# A nanobody interface on the heme-binding domain of neuferricin

The surface covered by the binder lies on the cytochrome b5 heme-binding domain of human neuferricin. It is built from helical segments and neighbouring loops, and mixes aromatic side chains with polar and charged ones.

Target sequence: FRLFIPEELSRYRGGPGDPGLYLALLGRVYDVSSGRRHYEPGSHYSGFAGRDASRAFVTGDCSEAGLVDDVSDLSAAEMLTLHNWLSFYEKNYVCVGRVT

Starting nanobody (VHH) sequence: QVQLQESGGGLVQAGGSLRLSCTTSGFTFKFYVISWFRQAPGEEREFVGEIESSTGEIRYADSVKGRFTISRDNAKNTFYLQMNSLKTEDTAVYYCARGYAGPTDPGDLSNHDPWGQGTQVTVSS

Numbering runs sequentially along each chain and follows no antibody scheme. Residues belong to the binder unless identified as the target's. All structures and binding outcomes here are predicted, not measured.

Each variant is compared with the parent sequence, the best design up to that point. The first parent is the starting nanobody, which cannot be placed on the target with confidence.

## The three binding loops

In the predictions, F29V in CDR1 with A101R and G102V in CDR3 appears neutral, faring as poorly as the parent sequence. Trimming one loop while adding bulk and charge to another produces no reliable binding mode, and the substitutions are dropped.

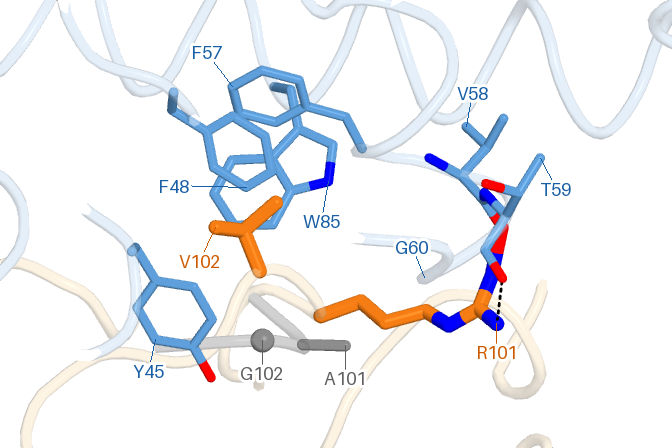
G102V and A101R near target Y45, F57 and W85, with the old binder laid onto the new pose (old side chains gray, new ones orange, target residues blue). Only one of the repeated predictions is pictured each time, with dashes for its possible hydrogen bonds; a bond that most other predictions lack is treated as absent in the text.

S54V in CDR2 with G102T in CDR3 yields a binder expected to grip the target just as poorly as the parent sequence. With these β-branched side chains the placement remains too uncertain to interpret, and neither is kept.

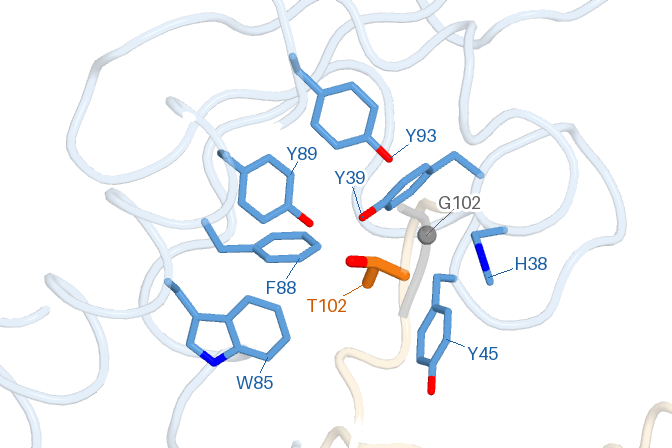
G102T among target H38, Y39, Y45 and W85.

If the binder undergoes F31I in CDR1 and R59D in CDR2, its complex is predicted to form no more or less readily. Removing a ring and reversing a charge leave its position unresolved, so the starting sequence remains the parent.

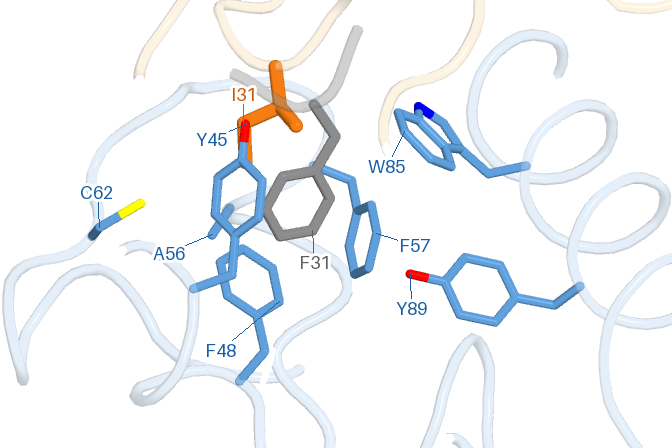
F31I beside target Y45, F48, F57 and W85.

Once P103G is made in CDR3, the modelled interaction is greatly strengthened. The nanobody now takes a defined position, with the G103 backbone hydrogen-bonded to target H38. Proline restricts the backbone and lacks an amide hydrogen, so its removal probably lets the loop adopt a shape that fits. This variant becomes the parent sequence.

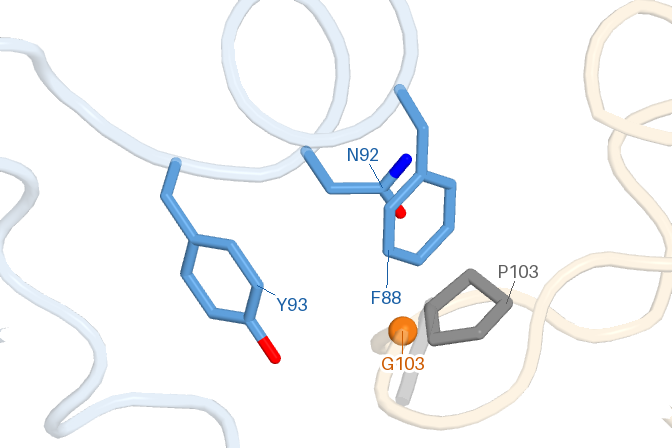
P103G near target F88, N92 and Y93.

## The aromatic pocket and its surroundings

The F31W mutant looks, in the model, about level with the parent sequence. In CDR1, F31 occupies a largely aromatic pocket formed by target Y45, F48, F57, G60, C62 and W85. Tryptophan keeps these contacts and adds a hydrogen bond to the backbone of target A56, but K30 loses its bond to the backbone of target G60. The effects may cancel, and F31 stays.

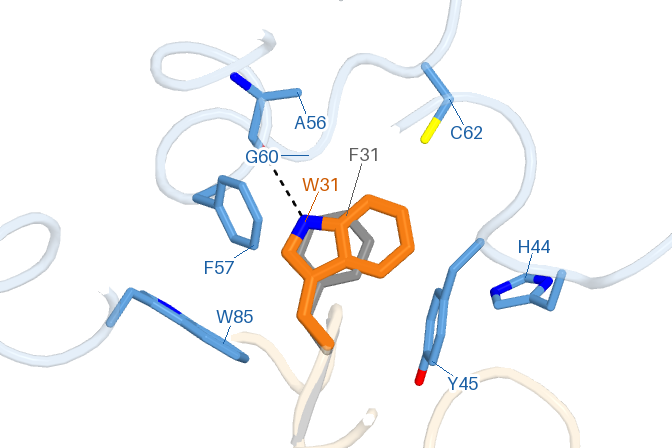
F31W among target Y45, A56, F57 and W85.

The T104P and H112Y variant, altered only in CDR3, roughly keeps its predicted affinity. T104 rests against target S34 and Y93, and proline also reaches target N92; position 112 makes no lasting contact either way. In CDR1, T28 and F29 gain contacts with target T81, while K30 and Y32 lose hydrogen bonds to target G60 and W85, respectively. The exchange seems to be even, and the parent is unchanged.

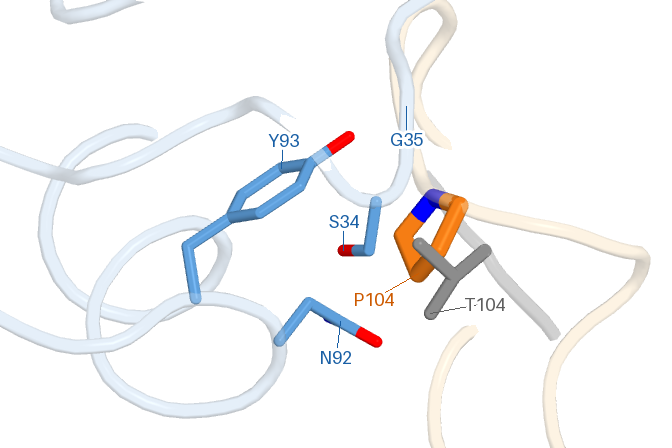
T104P beside target S34, N92 and Y93.

By the same computation, T55V in CDR2 with T104P appears to boost binding slightly. Valine lies against target H44 as threonine did, proline again adds target N92, and E50 gains a salt bridge to target R37. A nonpolar face on the histidine or a stiffer CDR3 could help, but neither substitution is tested alone. Both are carried forward.

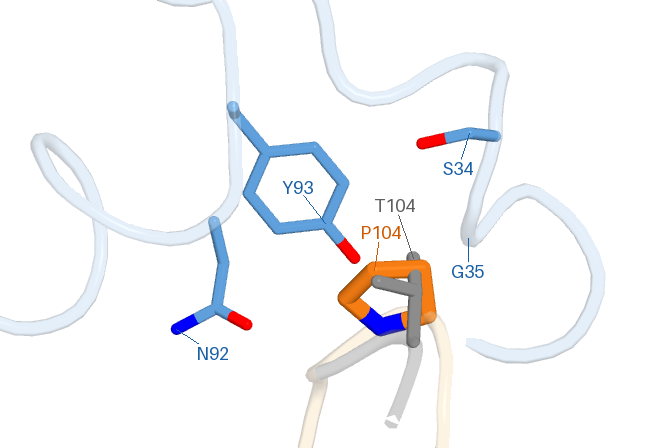
T104P, here made with T55V, near target S34, G35, N92 and Y93.

Combining F29D, K30R, S54Y and D113G yields a binder predicted to grip slightly more firmly than the parent sequence. K30 lay against target G60, whereas arginine also covers target T59 and hydrogen-bonds to its backbone. Tyrosine at 54 reaches target Y45 and C62, where serine made no stable contact. D29 only grazes target T81, position 113 stays off the interface, and Y32 loses contact with target W85. The longer side chains at 30 and 54 plausibly supply the gain, and all four substitutions enter the parent.

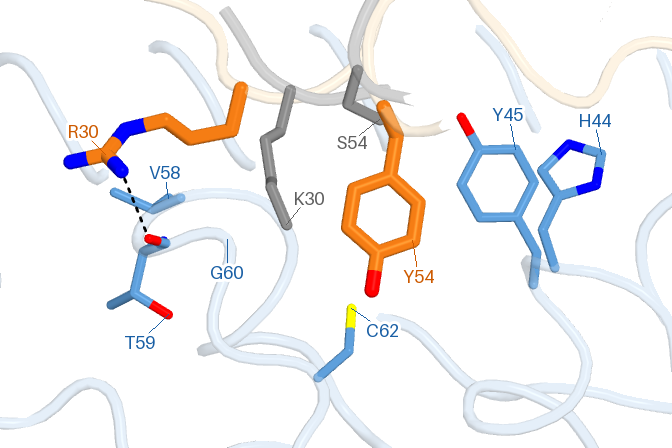
K30R and S54Y with target Y45, T59, G60 and C62.

If the binder undergoes R30N, Y54H and E57Q, its complex is expected to form about as readily. Asparagine moves the hydrogen bond from the backbone of target T59 to that of target V58. Histidine gives up most of the tyrosine's packing, while Q57 turns a marginal contact with target H44 into packing and a hydrogen bond. Gains seem to offset losses, and the parent stands.

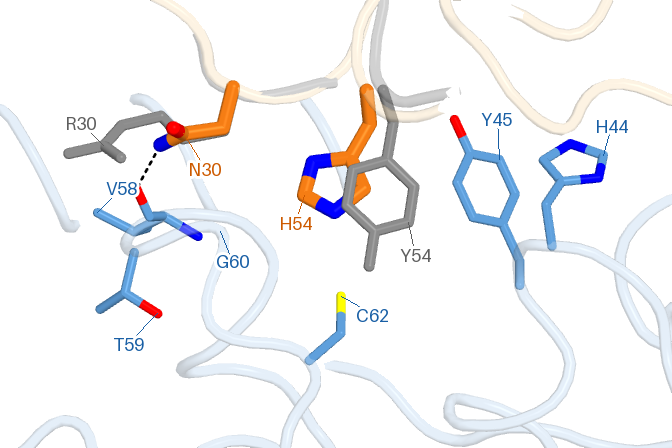
R30N and Y54H near target Y45, V58, G60 and C62.

Once R30Q, E52V, G102L and N111H are made, the predicted interaction is severely undermined. Valine cannot form the hydrogen bond from E52 to target Y45, and both H111 and S110 are left without a hydrogen bond that the parent makes to target K91. Q30 still lies on target T59 and G60. Leucine keeps the backbone bonds of G102 to target Y39 and Y93 but inserts a side chain among target H38, Y45 and W85, as A101 loses contact with target Y45. Lost polar bonds and crowding may both contribute, and the variant is discarded.

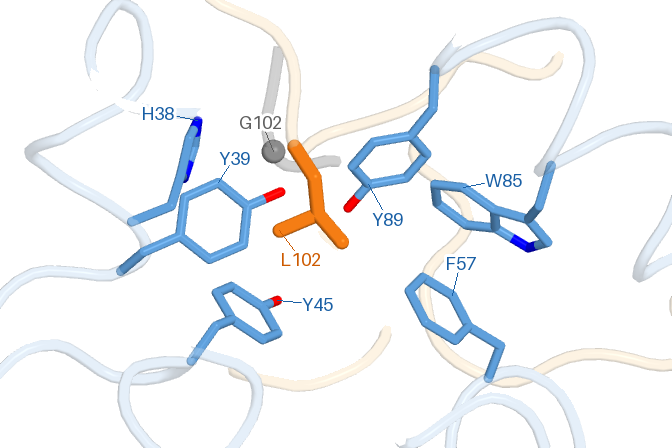
G102L among target H38, Y39, Y45 and W85.

The F31N and V55Y mutant looks like a large step backward in predicted binding. N31 bonds to the backbone of target A56 but no longer reaches target F48, F57, G60 or C62. Y55 gains a hydrogen bond to the backbone of target H44 and contact with target Y45. Underfilling the hydrophobic pocket is the likelier cause, although the substitutions are not separated. Neither is retained.

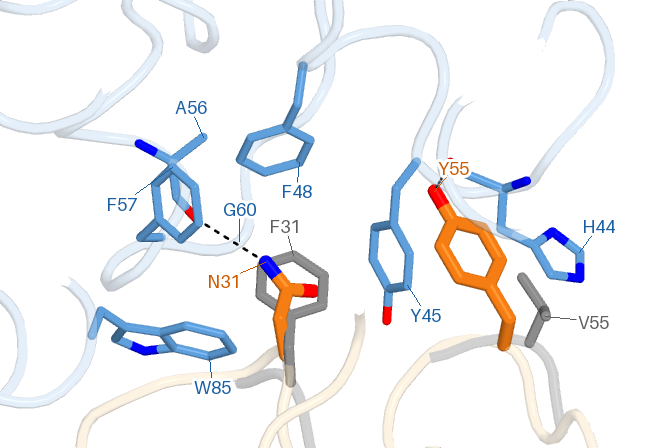
F31N and V55Y with target H44, Y45, F48 and F57.

## The CDR2 edge and the CDR3 face

The R30N, E57H, R59W and Y100L variant approximately keeps its computed affinity. Tryptophan removes the positive charge that R59 holds close to target R37 and spreads over target R37, H38 and H44. H57 settles against target H44, N30 again bonds to the backbone of target V58, and leucine preserves the contacts of Y100 with target W85 and F88. The contacts do not explain why relieving the like-charge pairing brings no net gain. The parent is kept.

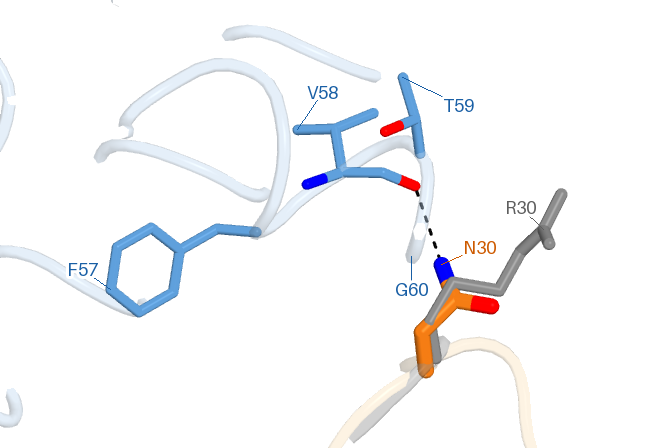
R30N beside target F57, V58, T59 and G60.

As modelled, L109P appears to be neutral. Neither residue at this CDR3 position engages the target steadily. Elsewhere, T28 and D29 gain hydrogen bonds to target T81 and W85, respectively, while N111 loses its bond to target K91 and CDR2 sheds some packing. The substitution is not adopted.

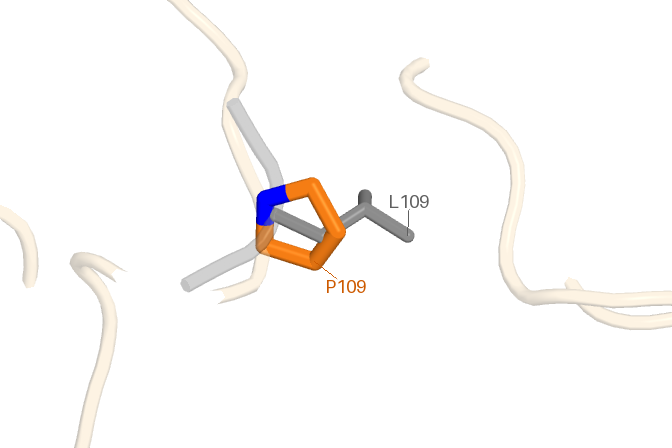
L109P, with no target residue near enough to be drawn.

G102L with P104W yields a binder expected to hold the target less firmly than the parent sequence. Leucine again presses on target H38, Y45 and W85, and A101 again loses target Y45. Tryptophan bonds to the backbone of target N92 but gives up the proline's packing against target N92 and Y93. Both variants carrying L102 fare worse, suggesting little room there, though neither isolates it. The parent stands.

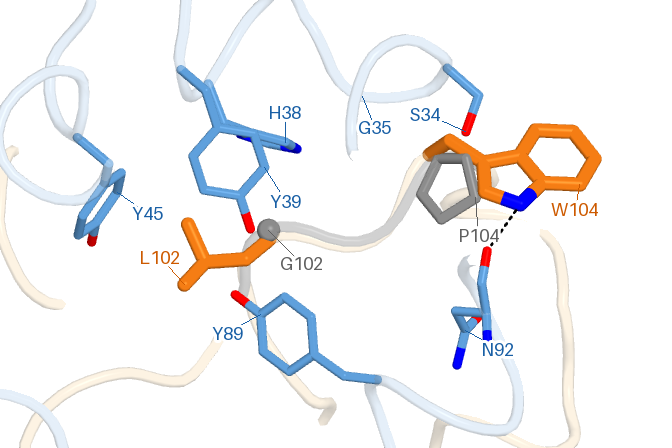
G102L and P104W with target S34, H38, Y45 and N92.

If the binder undergoes D29Q, R59W and P104M, its complex is predicted to form less readily. Q29 only brushes target W85, and W59 repeats the contacts it made in a neutral variant. Methionine gains a backbone hydrogen bond to target Y93 but loses target N92, while F31 slips from target F57. Losing the rigid proline is a plausible cause, and none of the three is carried forward from this variant.

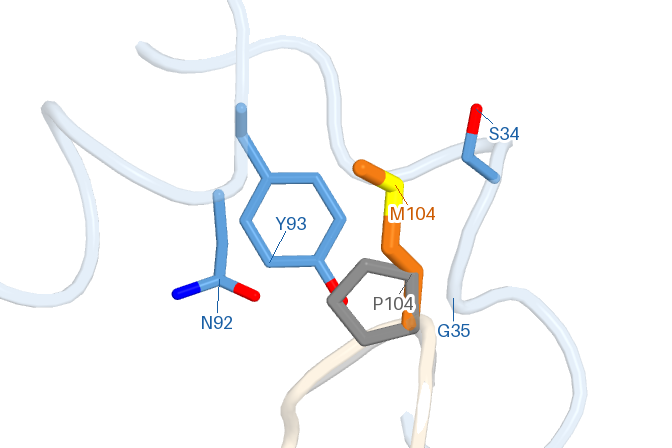
P104M near target S34, N92 and Y93.

Once D29Q, Y100F and G103Q are made, the computed interaction is strengthened. Glutamine at 29 skims target T81 as aspartate did, and phenylalanine covers target W85 and F88 as tyrosine did. Q103 keeps the backbone bond to target H38 and adds packing against target F88. Y54 gains target H44, while G102 loses its bond to target Y39. This comparison cannot apportion the gain, and the variant becomes the parent sequence.

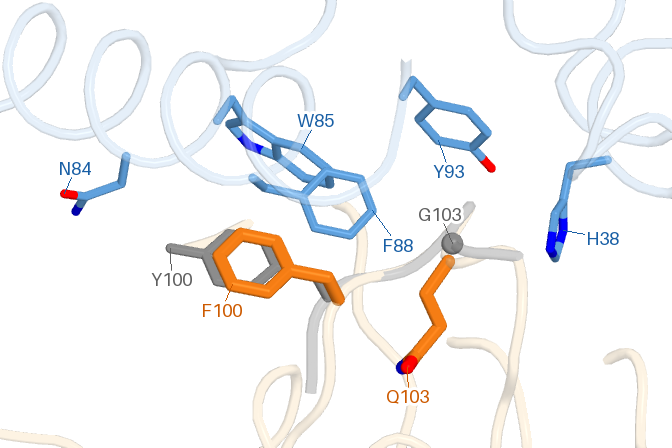
G103Q and Y100F with target H38, W85 and F88.

The F100Y and Q103G mutant looks essentially unchanged in predicted binding. These reversions preserve the packing at 100, remove the contact between position 103 and target F88, and restore the bond from G102 to target Y39. Only Q29 survives from the previous step, which points to D29Q as a main source of that gain. Its slight contact does not explain this, although removing a negative charge may matter. The parent retains F100 and Q103.

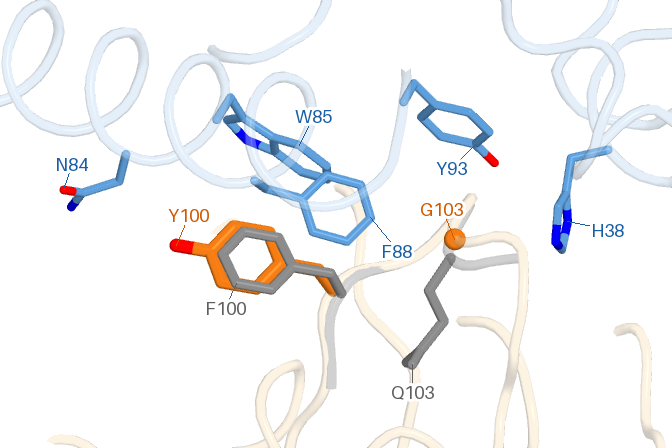
F100Y and Q103G near target H38, W85, F88 and Y93.

The F100M and Q103L variant loses much of its predicted affinity. Both new residues keep their predecessors' partners, so the local contacts do not account for the drop. Farther away, E57 loses packing against target H44, P104 leaves target S34, and N111 loses its bond to target K91. The pair may shift how the binder is seated, and it is rejected.

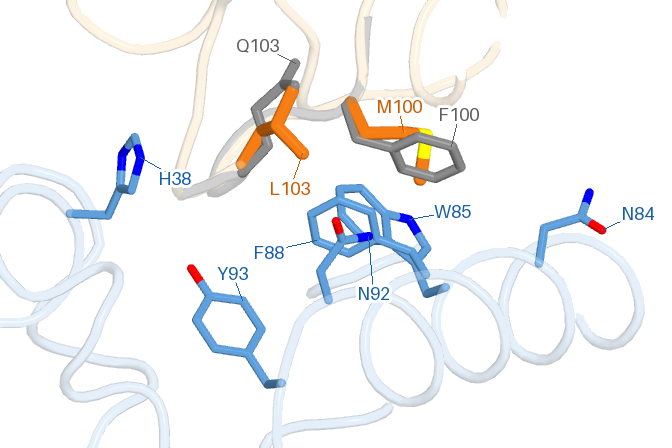
Q103L and F100M with target H38, W85, F88 and N92.

## The interface as a whole

The best design is the one produced by D29Q, Y100F and G103Q. It differs from the start by F29Q, K30R, S54Y, T55V, Y100F, P103Q, T104P and D113G, and is predicted to bind far better, through a confidently modelled interface.

Final sequence: QVQLQESGGGLVQAGGSLRLSCTTSGFTQRFYVISWFRQAPGEEREFVGEIESYVGEIRYADSVKGRFTISRDNAKNTFYLQMNSLKTEDTAVYYCARGFAGQPDPGDLSNHGPWGQGTQVTVSS

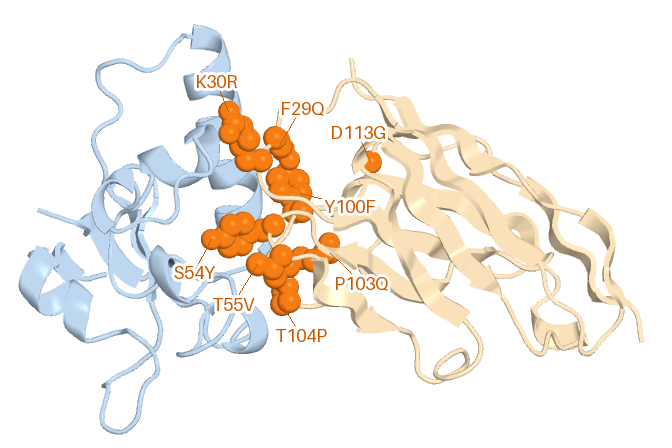
The whole final complex, with the target pale blue, the binder pale orange and side chains that differ from the start as orange spheres.

The predictions favor a large aromatic residue at binder position 31, either phenylalanine or tryptophan, in the pocket lined by target Y45, F48, F57 and W85. Beside it, they favor a hydrogen-bond donor at 30 for the backbone of target V58 or T59, and probably glutamine over aspartate at 29. In CDR2, the favored arrangement has E52 bonding to target Y45, with Y54, V55 and E57 gathered around target H44. Positions 57 and 59 appear tolerant.

In CDR3, the clearest preference is for a backbone free of proline at 103, where glycine and glutamine both serve. The better designs combine this with glycine at 102, proline at 104 against target S34, N92 and Y93, and polar S110 and N111 bonding to target K91. Position 100 covers target W85 and F88 with phenylalanine or tyrosine, and leucine is tolerated in one combination.

The changes to avoid are inferred from variants with several substitutions, so each is less certain individually. The predictions disfavor a small polar residue at 31, bulk at 102, large replacements for P104, methionine at 100 paired with leucine at 103, and substitutions that sacrifice the hydrogen bonds of E52 and N111.